# A nanobody against the PBCV-specific basic adaptor domain-containing protein

The target is the PBCV-specific basic adaptor domain-containing protein from Phycodnaviridae.

Target sequence: MTTLYSMVVHLYKLKSGPKKFKAEFIDDKTKKKVKTVQFGARGYEDYTIHKDPERYRRYKDRHREKENWTRAGRHTAGFWSRWLLWSDPSFSKALKITEDKLGDKIVYKH

Starting nanobody, numbered sequentially along the chain: QVQLVESGGGLVQAGGSLRLSCAASGFTVRNYVNRWYRQAPGKEREWVAAIGAGTDRTYYADSVKGRFTISRDNAKNTVYLQMNSLKPEDTAVYYCNVLTDPYNDNENQYWGQGTQVTVSA

The predicted pose of the binder on its target:
Amino acid sequence: MTTLYSMVVHLYKLKSGPKKFKAEFIDDKTKKKVKTVQFGARGYEDYTIHKDPERYRRYKDRHREKENWTRAGRHTAGFWSRWLLWSDPSFSKALKITEDKLGDKIVYKH
Amino acid sequence: QVQLVESGGGLVQAGGSLRLSCAASGFTVRNYVNRWYRQAPGKEREWVAAIGAGTDRTYYADSVKGRFTISRDNAKNTVYLQMNSLKPEDTAVYYCNVLTDPYNDNENQYWGQGTQVTVSA
């Protein structure tokens, strides 16, 4: 099923605060922000930092049954952590993976 | 089972110092992100500082950077907030917090009861 509305997600790396990232969902038609998701607890290492395949396997095993990693879960911190922070040790590759799973354009505003 | 107990709050003049303690039980402070938050009357609770899981890296809100220091003593299982150069706007109830599941950012966190800090002009 294809949505009738185009969404663009503005992704920010946060300089301060308890979370590392913010995703703002922008309705491309109205240009209004309709949802904000903050994710990635500051002070914990994610896969793009540690690059350790064993920690990656433990992450997947621990969270697979608890979270919705499909597009339906896109407004949750778990979805964004899974795909942006825990899919590939390269951040740029993880960003492409996240965009594919999301189905909406991501604009990284760093 | 998890408990966090803050202490060390009080009344202090502007420019003074206080050290807050957060005694933890039910978990090992070294293994998790520990944080300090504060809430002034009529305001939302705001993040102040964090210390990293398994590391000595520290993080601060811009409003306290250079004045406050978060640390921990792993042997005592205690987290500290050293507050220097205190200002009246630092007046708040201070809460310590632990985040025990780094992958589900909002579900598994625990709070202490808070300790009052009052900074007089």
């Amino acid at each position: 099923m294809t949505t009738l509305y185009s969404m663009v997600v503005h992704l920010y790396k946060l300089k301060s605060g308890p979370k590392k990232f913010k995703a703002e969902f922008i309705d491309d038609k109205t240009k209004k922000k309709v949802k904000t998701v903050q994710f990635g607890a500051r002070g914990y290492e994610d896969y793009t930092i540690h690059k350790d395949p064993e920690r990656y396997r433990r992450y997947k095993d621990r969270h697979r049954e608890k979270e919705n990693w499909t597009r339906a879960g896109r407004h949750t911190a778990g979805f964004w952590s899974r795909w942006l922070l825990w899919s590939d040790p390269s951040f740029s590759k993880a960003l492409k993976i996240t965009e594919d799973k999301l189905g909406d354009k991501i604009v990284y505003k760093h | 089972q998890v408990q966090l107990v803050e202490s060390g709050g009080g009344l202090v003049q502007a420019g003074g110092s206080l050290r807050l303690s957060c005694a933890a039980s039910g978990f090992t402070v070294r293994n998790y992100v520990n944080r300090w938050y504060r809430q002034a009357p009529g305001k939302e609770r705001e993040w102040v500082a964090a210390i990293g899981a398994g590391t000595d890296r520290t993080y601060y809100a811009d409003s306290v950077k250079g004045r406050f220091t978060i640390s921990r003593d792993n042997a005592k299982n205690t987290v500290y907030l050293q507050m220097n150069s205190l200002k009246p706007e630092d007046t708040a109830v201070y809460y310590c917090n632990v985040l025990t599941d780094p992958y589900n950012d909002n579900e598994n966190q625990y709070w202490g009861q808070g300790t009052q800090v009052t900074v007089s002009a």

All structures and binding effects here are predictions from computer models, not measurements.

## The target loop around G43 and Y44

Q: What is the expected effect of V33Y/Y59I on binding?

A: It is expected to diminish binding greatly. In the parent, meaning the best design so far, V33 in CDR1 rests against target G43 and Y44 and makes a backbone hydrogen bond to Y44. Binder Y59, in CDR2, lies against target R42 and G43. The variant cannot be placed reliably. Tyrosine may crowd position 33, or isoleucine may cover the loop poorly. The parent stays.

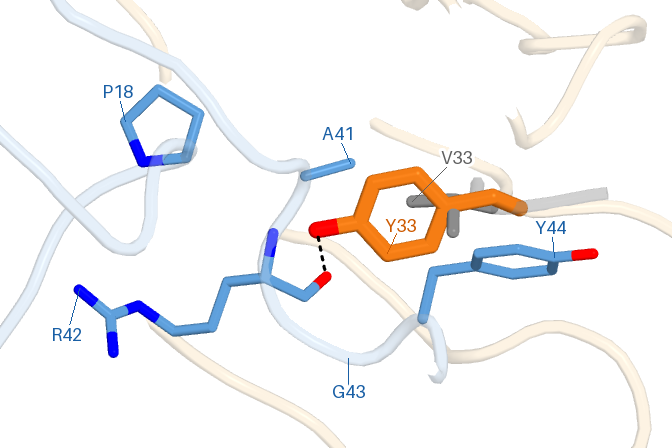
V33Y beside target R42, G43 and Y44; in close-ups the old side chain is gray, the new one orange and the target blue. The close-ups each come from a single predicted structure, whose polar contacts are dashed; the text follows the consensus of the predictions, so the two can differ.

Q: What happens to predicted affinity when V33R/L99S is introduced?

A: It falls sharply, and the parent stays. L99 in CDR3, like V33, contacts target Y44 through both packing and a backbone hydrogen bond. No dependable complex emerges. Replacing two hydrophobic side chains with polar ones plausibly strips that aromatic ring of its cover.

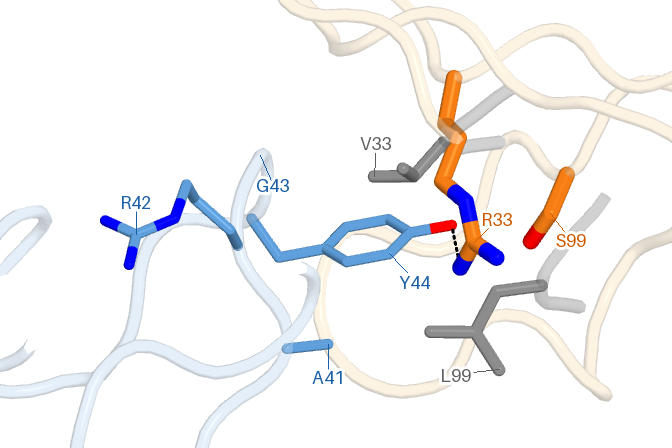
V33R/L99S with target A41, R42, G43 and Y44.

## The edges of CDR1 and CDR3

Q: True or false: N31D/N104S changes predicted binding very little.

A: True, so the parent is kept. Position 31 in CDR1 only grazes target Y44, before and after. In CDR3, N104 brushes target H63 and E67, and serine adds only a faint touch on A41. Such marginal contacts probably leave little to gain or lose.

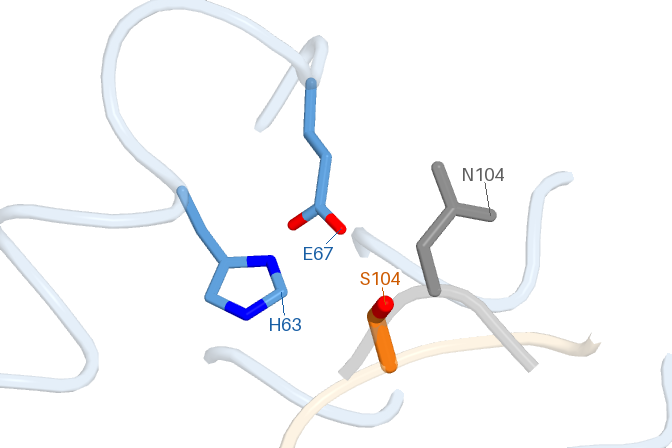
N104S near target H63 and E67.

Q: Does Y32I/N104G lose or gain predicted affinity?

A: It gains affinity and becomes the parent. CDR1 position 32 skims target Y44 with either side chain. G104 lightly touches target A41 and Y44 instead of H63 and E67, and binder Y103 stops packing against H63. These contacts do not explain the gain. Glycine may let CDR3 bend more comfortably, but neither mutation is tested alone.

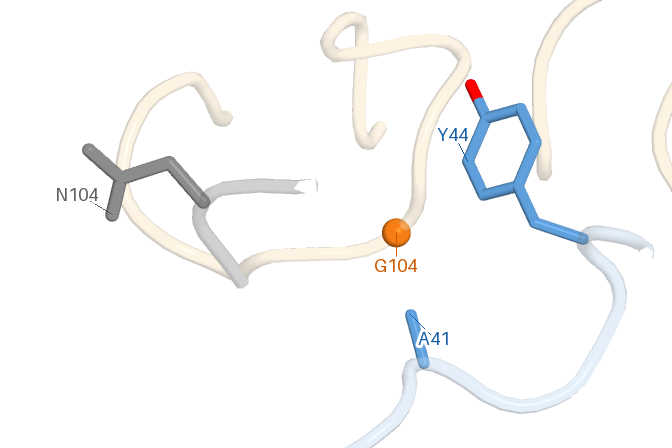
N104G near target A41 and Y44, with the old binder overlaid on the new pose.

## The CDR3 aspartates and the G43 loop

Q: Should we expect Y59D/D105Y to boost binding?

A: No, expect a steep decline, leaving the parent in place. Binder Y59 loses the ring that covers target R42 and G43. D105 in CDR3, which hydrogen bonds to target S81 despite lying near the similarly charged E67, becomes a bulky aromatic. The resulting pose is too uncertain to show which change matters.

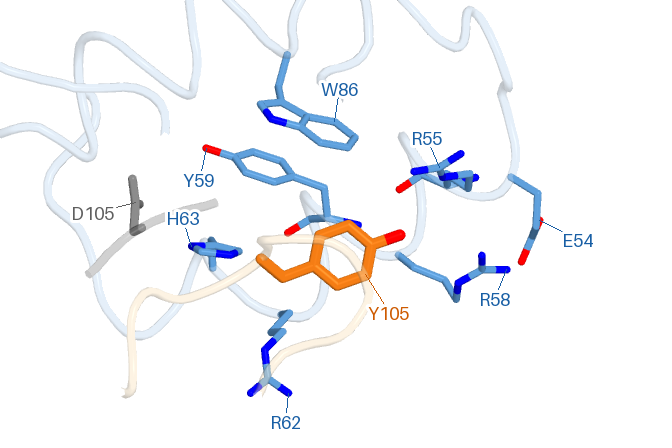
D105Y overlaid on the parent's pose, with target Y59, R62, H63 and W86.

Q: In a word or two, what is the predicted binding consequence of Y59R/D101N?

A: Steep decline. D101 in CDR3 forms a salt bridge with target R62, a hydrogen bond to H63 and a backbone hydrogen bond to Y44. Asparagine lacks the charge for that bridge, while arginine at binder position 59 could repel target R42. Both explanations are tentative because no trustworthy pose results. The parent stays.

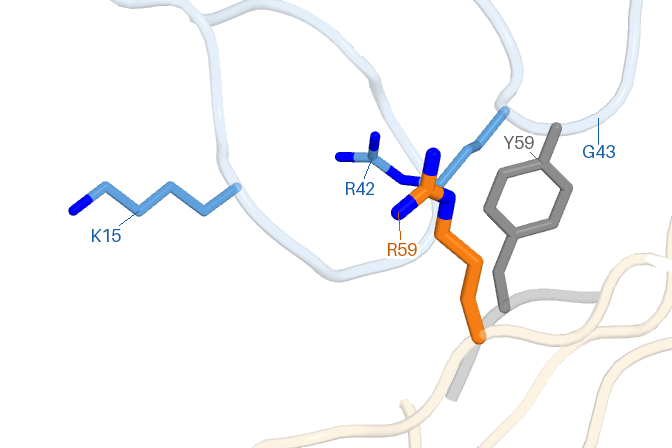
Y59R near target K15, R42 and G43.

Q: What is the expected effect of A53I/D101Y on binding?

A: It is expected to diminish binding, so the parent stays. At CDR2 position 53, isoleucine still packs against target Y44 but loses alanine's backbone hydrogen bond with G43. Y101 hydrogen bonds to and leans on target H63, but gives up the R62 salt bridge and the backbone bond to Y44. Binder W47 and Y103 gain packing on target S16 and H63, respectively, which apparently cannot offset the lost polar contacts.

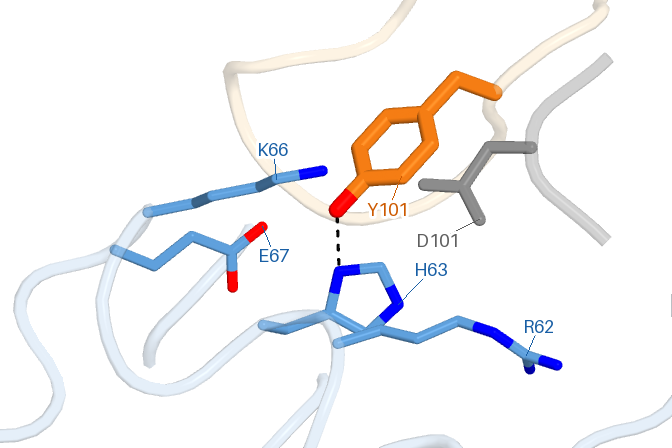
D101Y with target R62, H63, K66 and E67.

Q: What happens to predicted affinity with V33Q/D105Y?

A: It falls sharply, with no credible pose, and the parent stays. Glutamine puts a longer, polar side chain where valine meets target G43 and Y44. Tyrosine again replaces the aspartate bonded to target S81. Either could be too large for its site.

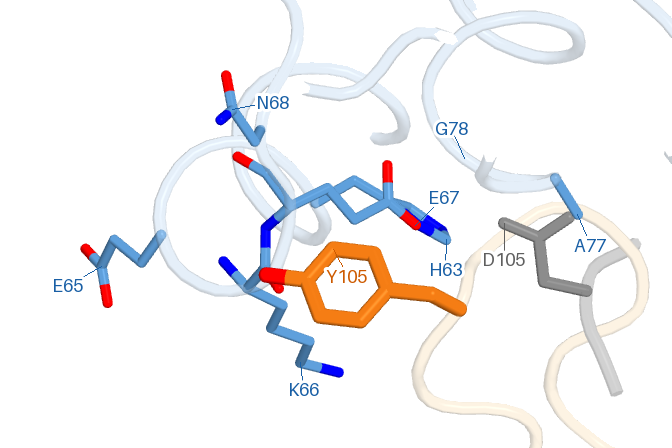
D105Y overlaid on the parent's pose, near target K66, E67, A77 and G78.

## Along CDR3

Q: True or false: P102G/N108D changes predicted binding very little.

A: False; predicted binding improves, and this becomes the parent. P102 only grazes target Y44, whereas G102 forms a backbone-to-backbone hydrogen bond with A41. Glycine has the backbone NH and flexibility that proline lacks, which may allow this. Binder Y103 also gains a backbone bond to target S81, and D105 settles against E67. D108 has no lasting contact where N108 brushed target R62 and K66, though its charge could still help near this basic protein.

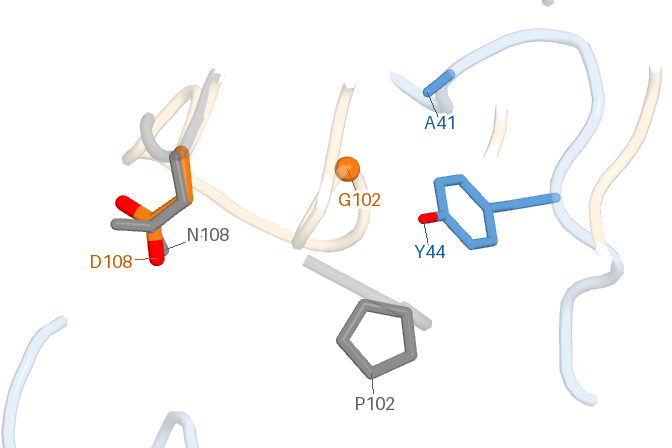
P102G/N108D with target A41 and Y44, the old binder overlaid on the new pose.

Q: Does R30K/Y103H lose or gain predicted affinity?

A: Neither, and the parent is kept. CDR1 position 30 makes no persistent target contact with either basic residue. Like tyrosine, H103 nestles against target Y44, Y59 and W86 and makes a backbone hydrogen bond to S81. Either ring seems to suit this aromatic cluster.

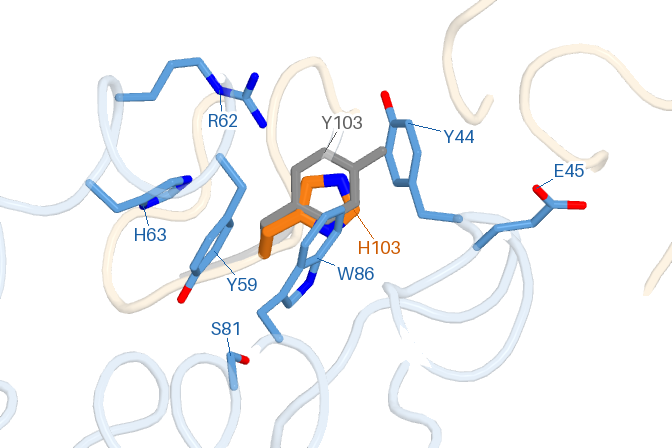
Y103H among target Y44, Y59, S81 and W86.

Q: Should we expect Y103H/E107D to boost binding?

A: Yes, a boost is likely, and the variant becomes the parent. H103 keeps the same aromatic partners and S81 bond, and D107 keeps glutamate's salt bridge with target K19. The contacts therefore offer no explanation. The previous variant hints that the shorter acid contributes, but E107D is never tested alone.

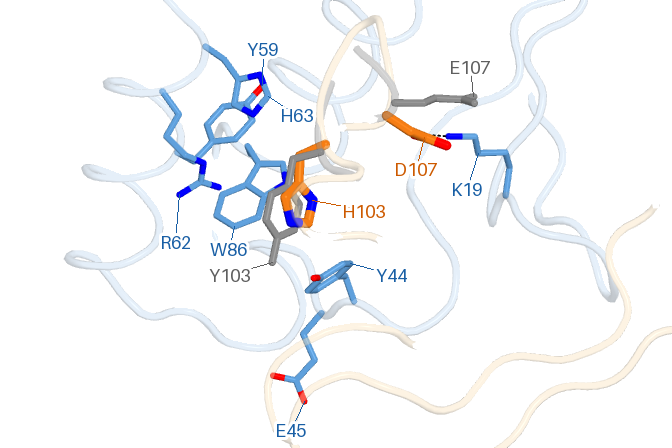
Y103H/E107D with target K19, Y44, Y59 and W86.

Q: What is the predicted binding consequence of N31D/H103Y?

A: Decline, so the parent stays. Position 31 still only skims target Y44, and Y103 retains histidine's contacts, leaving the loss unexplained. Since N31D earlier appeared in a neutral pair, histidine may fit this version of CDR3 better, although that remains an inference.

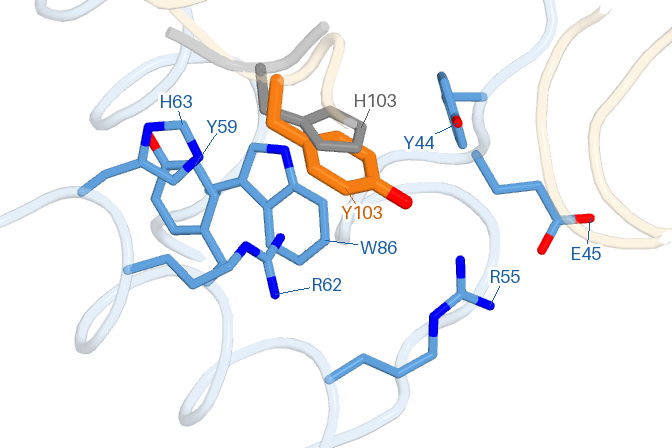
H103Y among target Y44, Y59, H63 and W86.

## Where the three CDRs meet the target

Q: What is the expected effect of V33Y/D105M on binding?

A: It is expected to diminish binding greatly, and the parent stays. D105 now hydrogen bonds to target T76 and the G78 backbone, and meets E67 through packing and a backbone bond despite their like charges. Methionine cannot replace the carboxylate's hydrogen bonding, and tyrosine may again crowd position 33 against target G43 and Y44. The model finds no convincing arrangement.

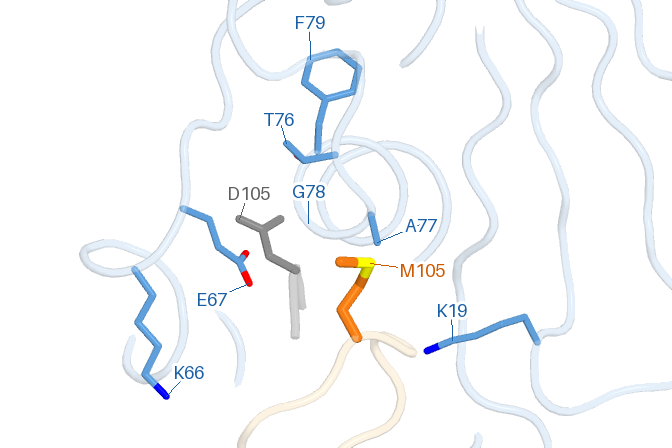
D105M overlaid on the parent's pose, with target E67, T76 and G78.

Q: What happens to predicted affinity with G52L/D101H?

A: It falls sharply, and the parent stays. G52 in CDR2 just touches target G43, so leucine may have no room. Histidine removes the negative charge with which D101, also bonded to target H63, pairs with R62. Without a reliable pose, these causes cannot be separated.

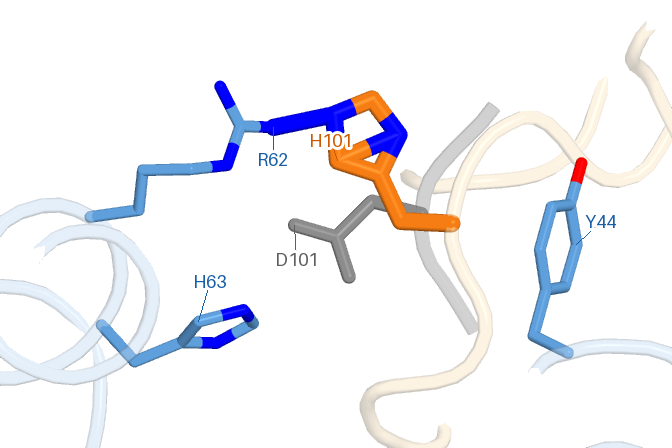
D101H with target Y44, R62 and H63.

Q: True or false: V33I/A53D changes predicted binding very little.

A: False; predicted binding deteriorates badly, and the parent stays. I33 still packs against target G43 and Y44 but loses the backbone bond to Y44. D53 keeps alanine's contacts, though it puts a charge beside that ring. Farther away, binder D105 loses its packing on target E67 and its bond to T76, suggesting that small changes here can unseat CDR3.

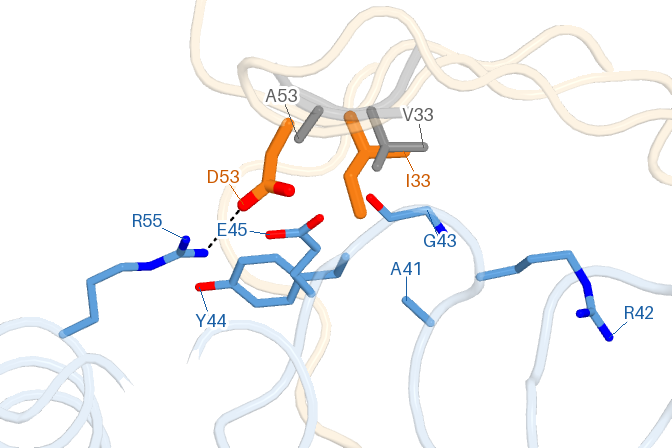
V33I/A53D with target R42, G43, Y44 and E45.

Q: Does H103Y/G104N lose or gain predicted affinity?

A: It loses a great deal, and the parent stays. Y103 keeps its aromatic packing but lacks the backbone bond to target S81. N104 brushes target H63 and E67 without reaching A77 and G78 as glycine does. Binder G102 and D105 lose their backbone bonds to target A41 and E67, and new packing by D101 on R62 and D105 on K19 seems not to compensate. The loss exceeds that of N31D/H103Y, suggesting that G104 supports the loop's shape.

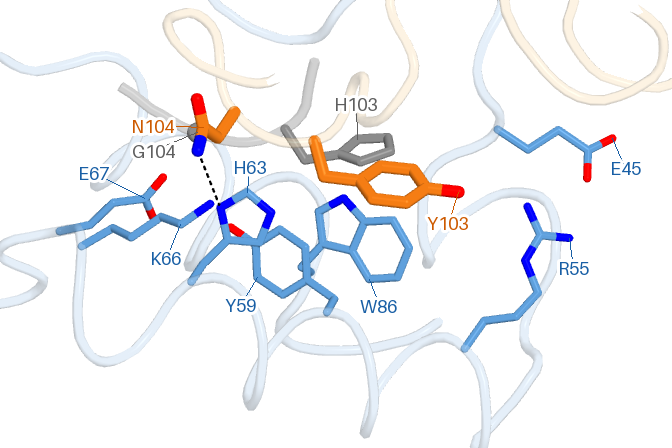
H103Y/G104N with target Y59, H63, E67 and W86.

## What this target wants

The best design carries Y32I/P102G/Y103H/N104G/E107D/N108D. It has a confidently modelled interface and is predicted to bind far better than the start.

Final sequence: QVQLVESGGGLVQAGGSLRLSCAASGFTVRNIVNRWYRQAPGKEREWVAAIGAGTDRTYYADSVKGRFTISRDNAKNTVYLQMNSLKPEDTAVYYCNVLTDGHGDNDDQYWGQGTQVTVSA

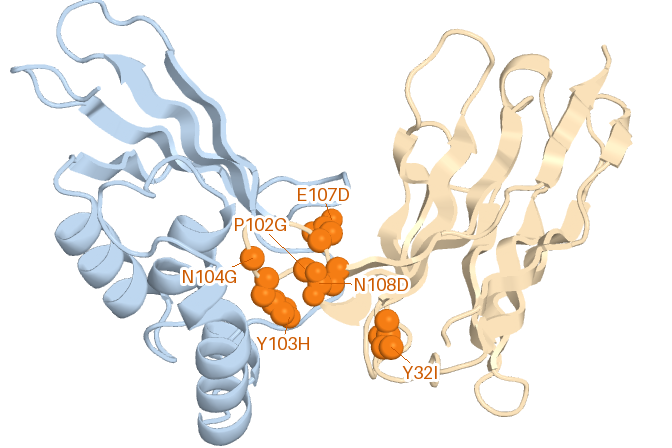
The final complex, with the target pale blue, the binder pale orange and side chains that differ from the start as orange spheres.

The predictions favor compact hydrophobic residues around target G43 and Y44: binder V33, A53 and L99, each also making a backbone hydrogen bond. Binder Y59 covers target R42 and G43, and framework W47 rests on G17 and P18, though W47 is never varied.

In CDR3, they favor a ring at 103, probably histidine, against target Y44, Y59 and W86, flanked by glycines at 102 and 104. Aspartates serve at 101 for target R62 and H63, at 105 for T76 and G78, and at 107 for K19.

They argue against enlarging binder positions 33, 52 or 53, replacing binder Y59 or L99, or removing the acids at 101 and 105. Because every variant pairs two mutations, these preferences are inferred from combinations.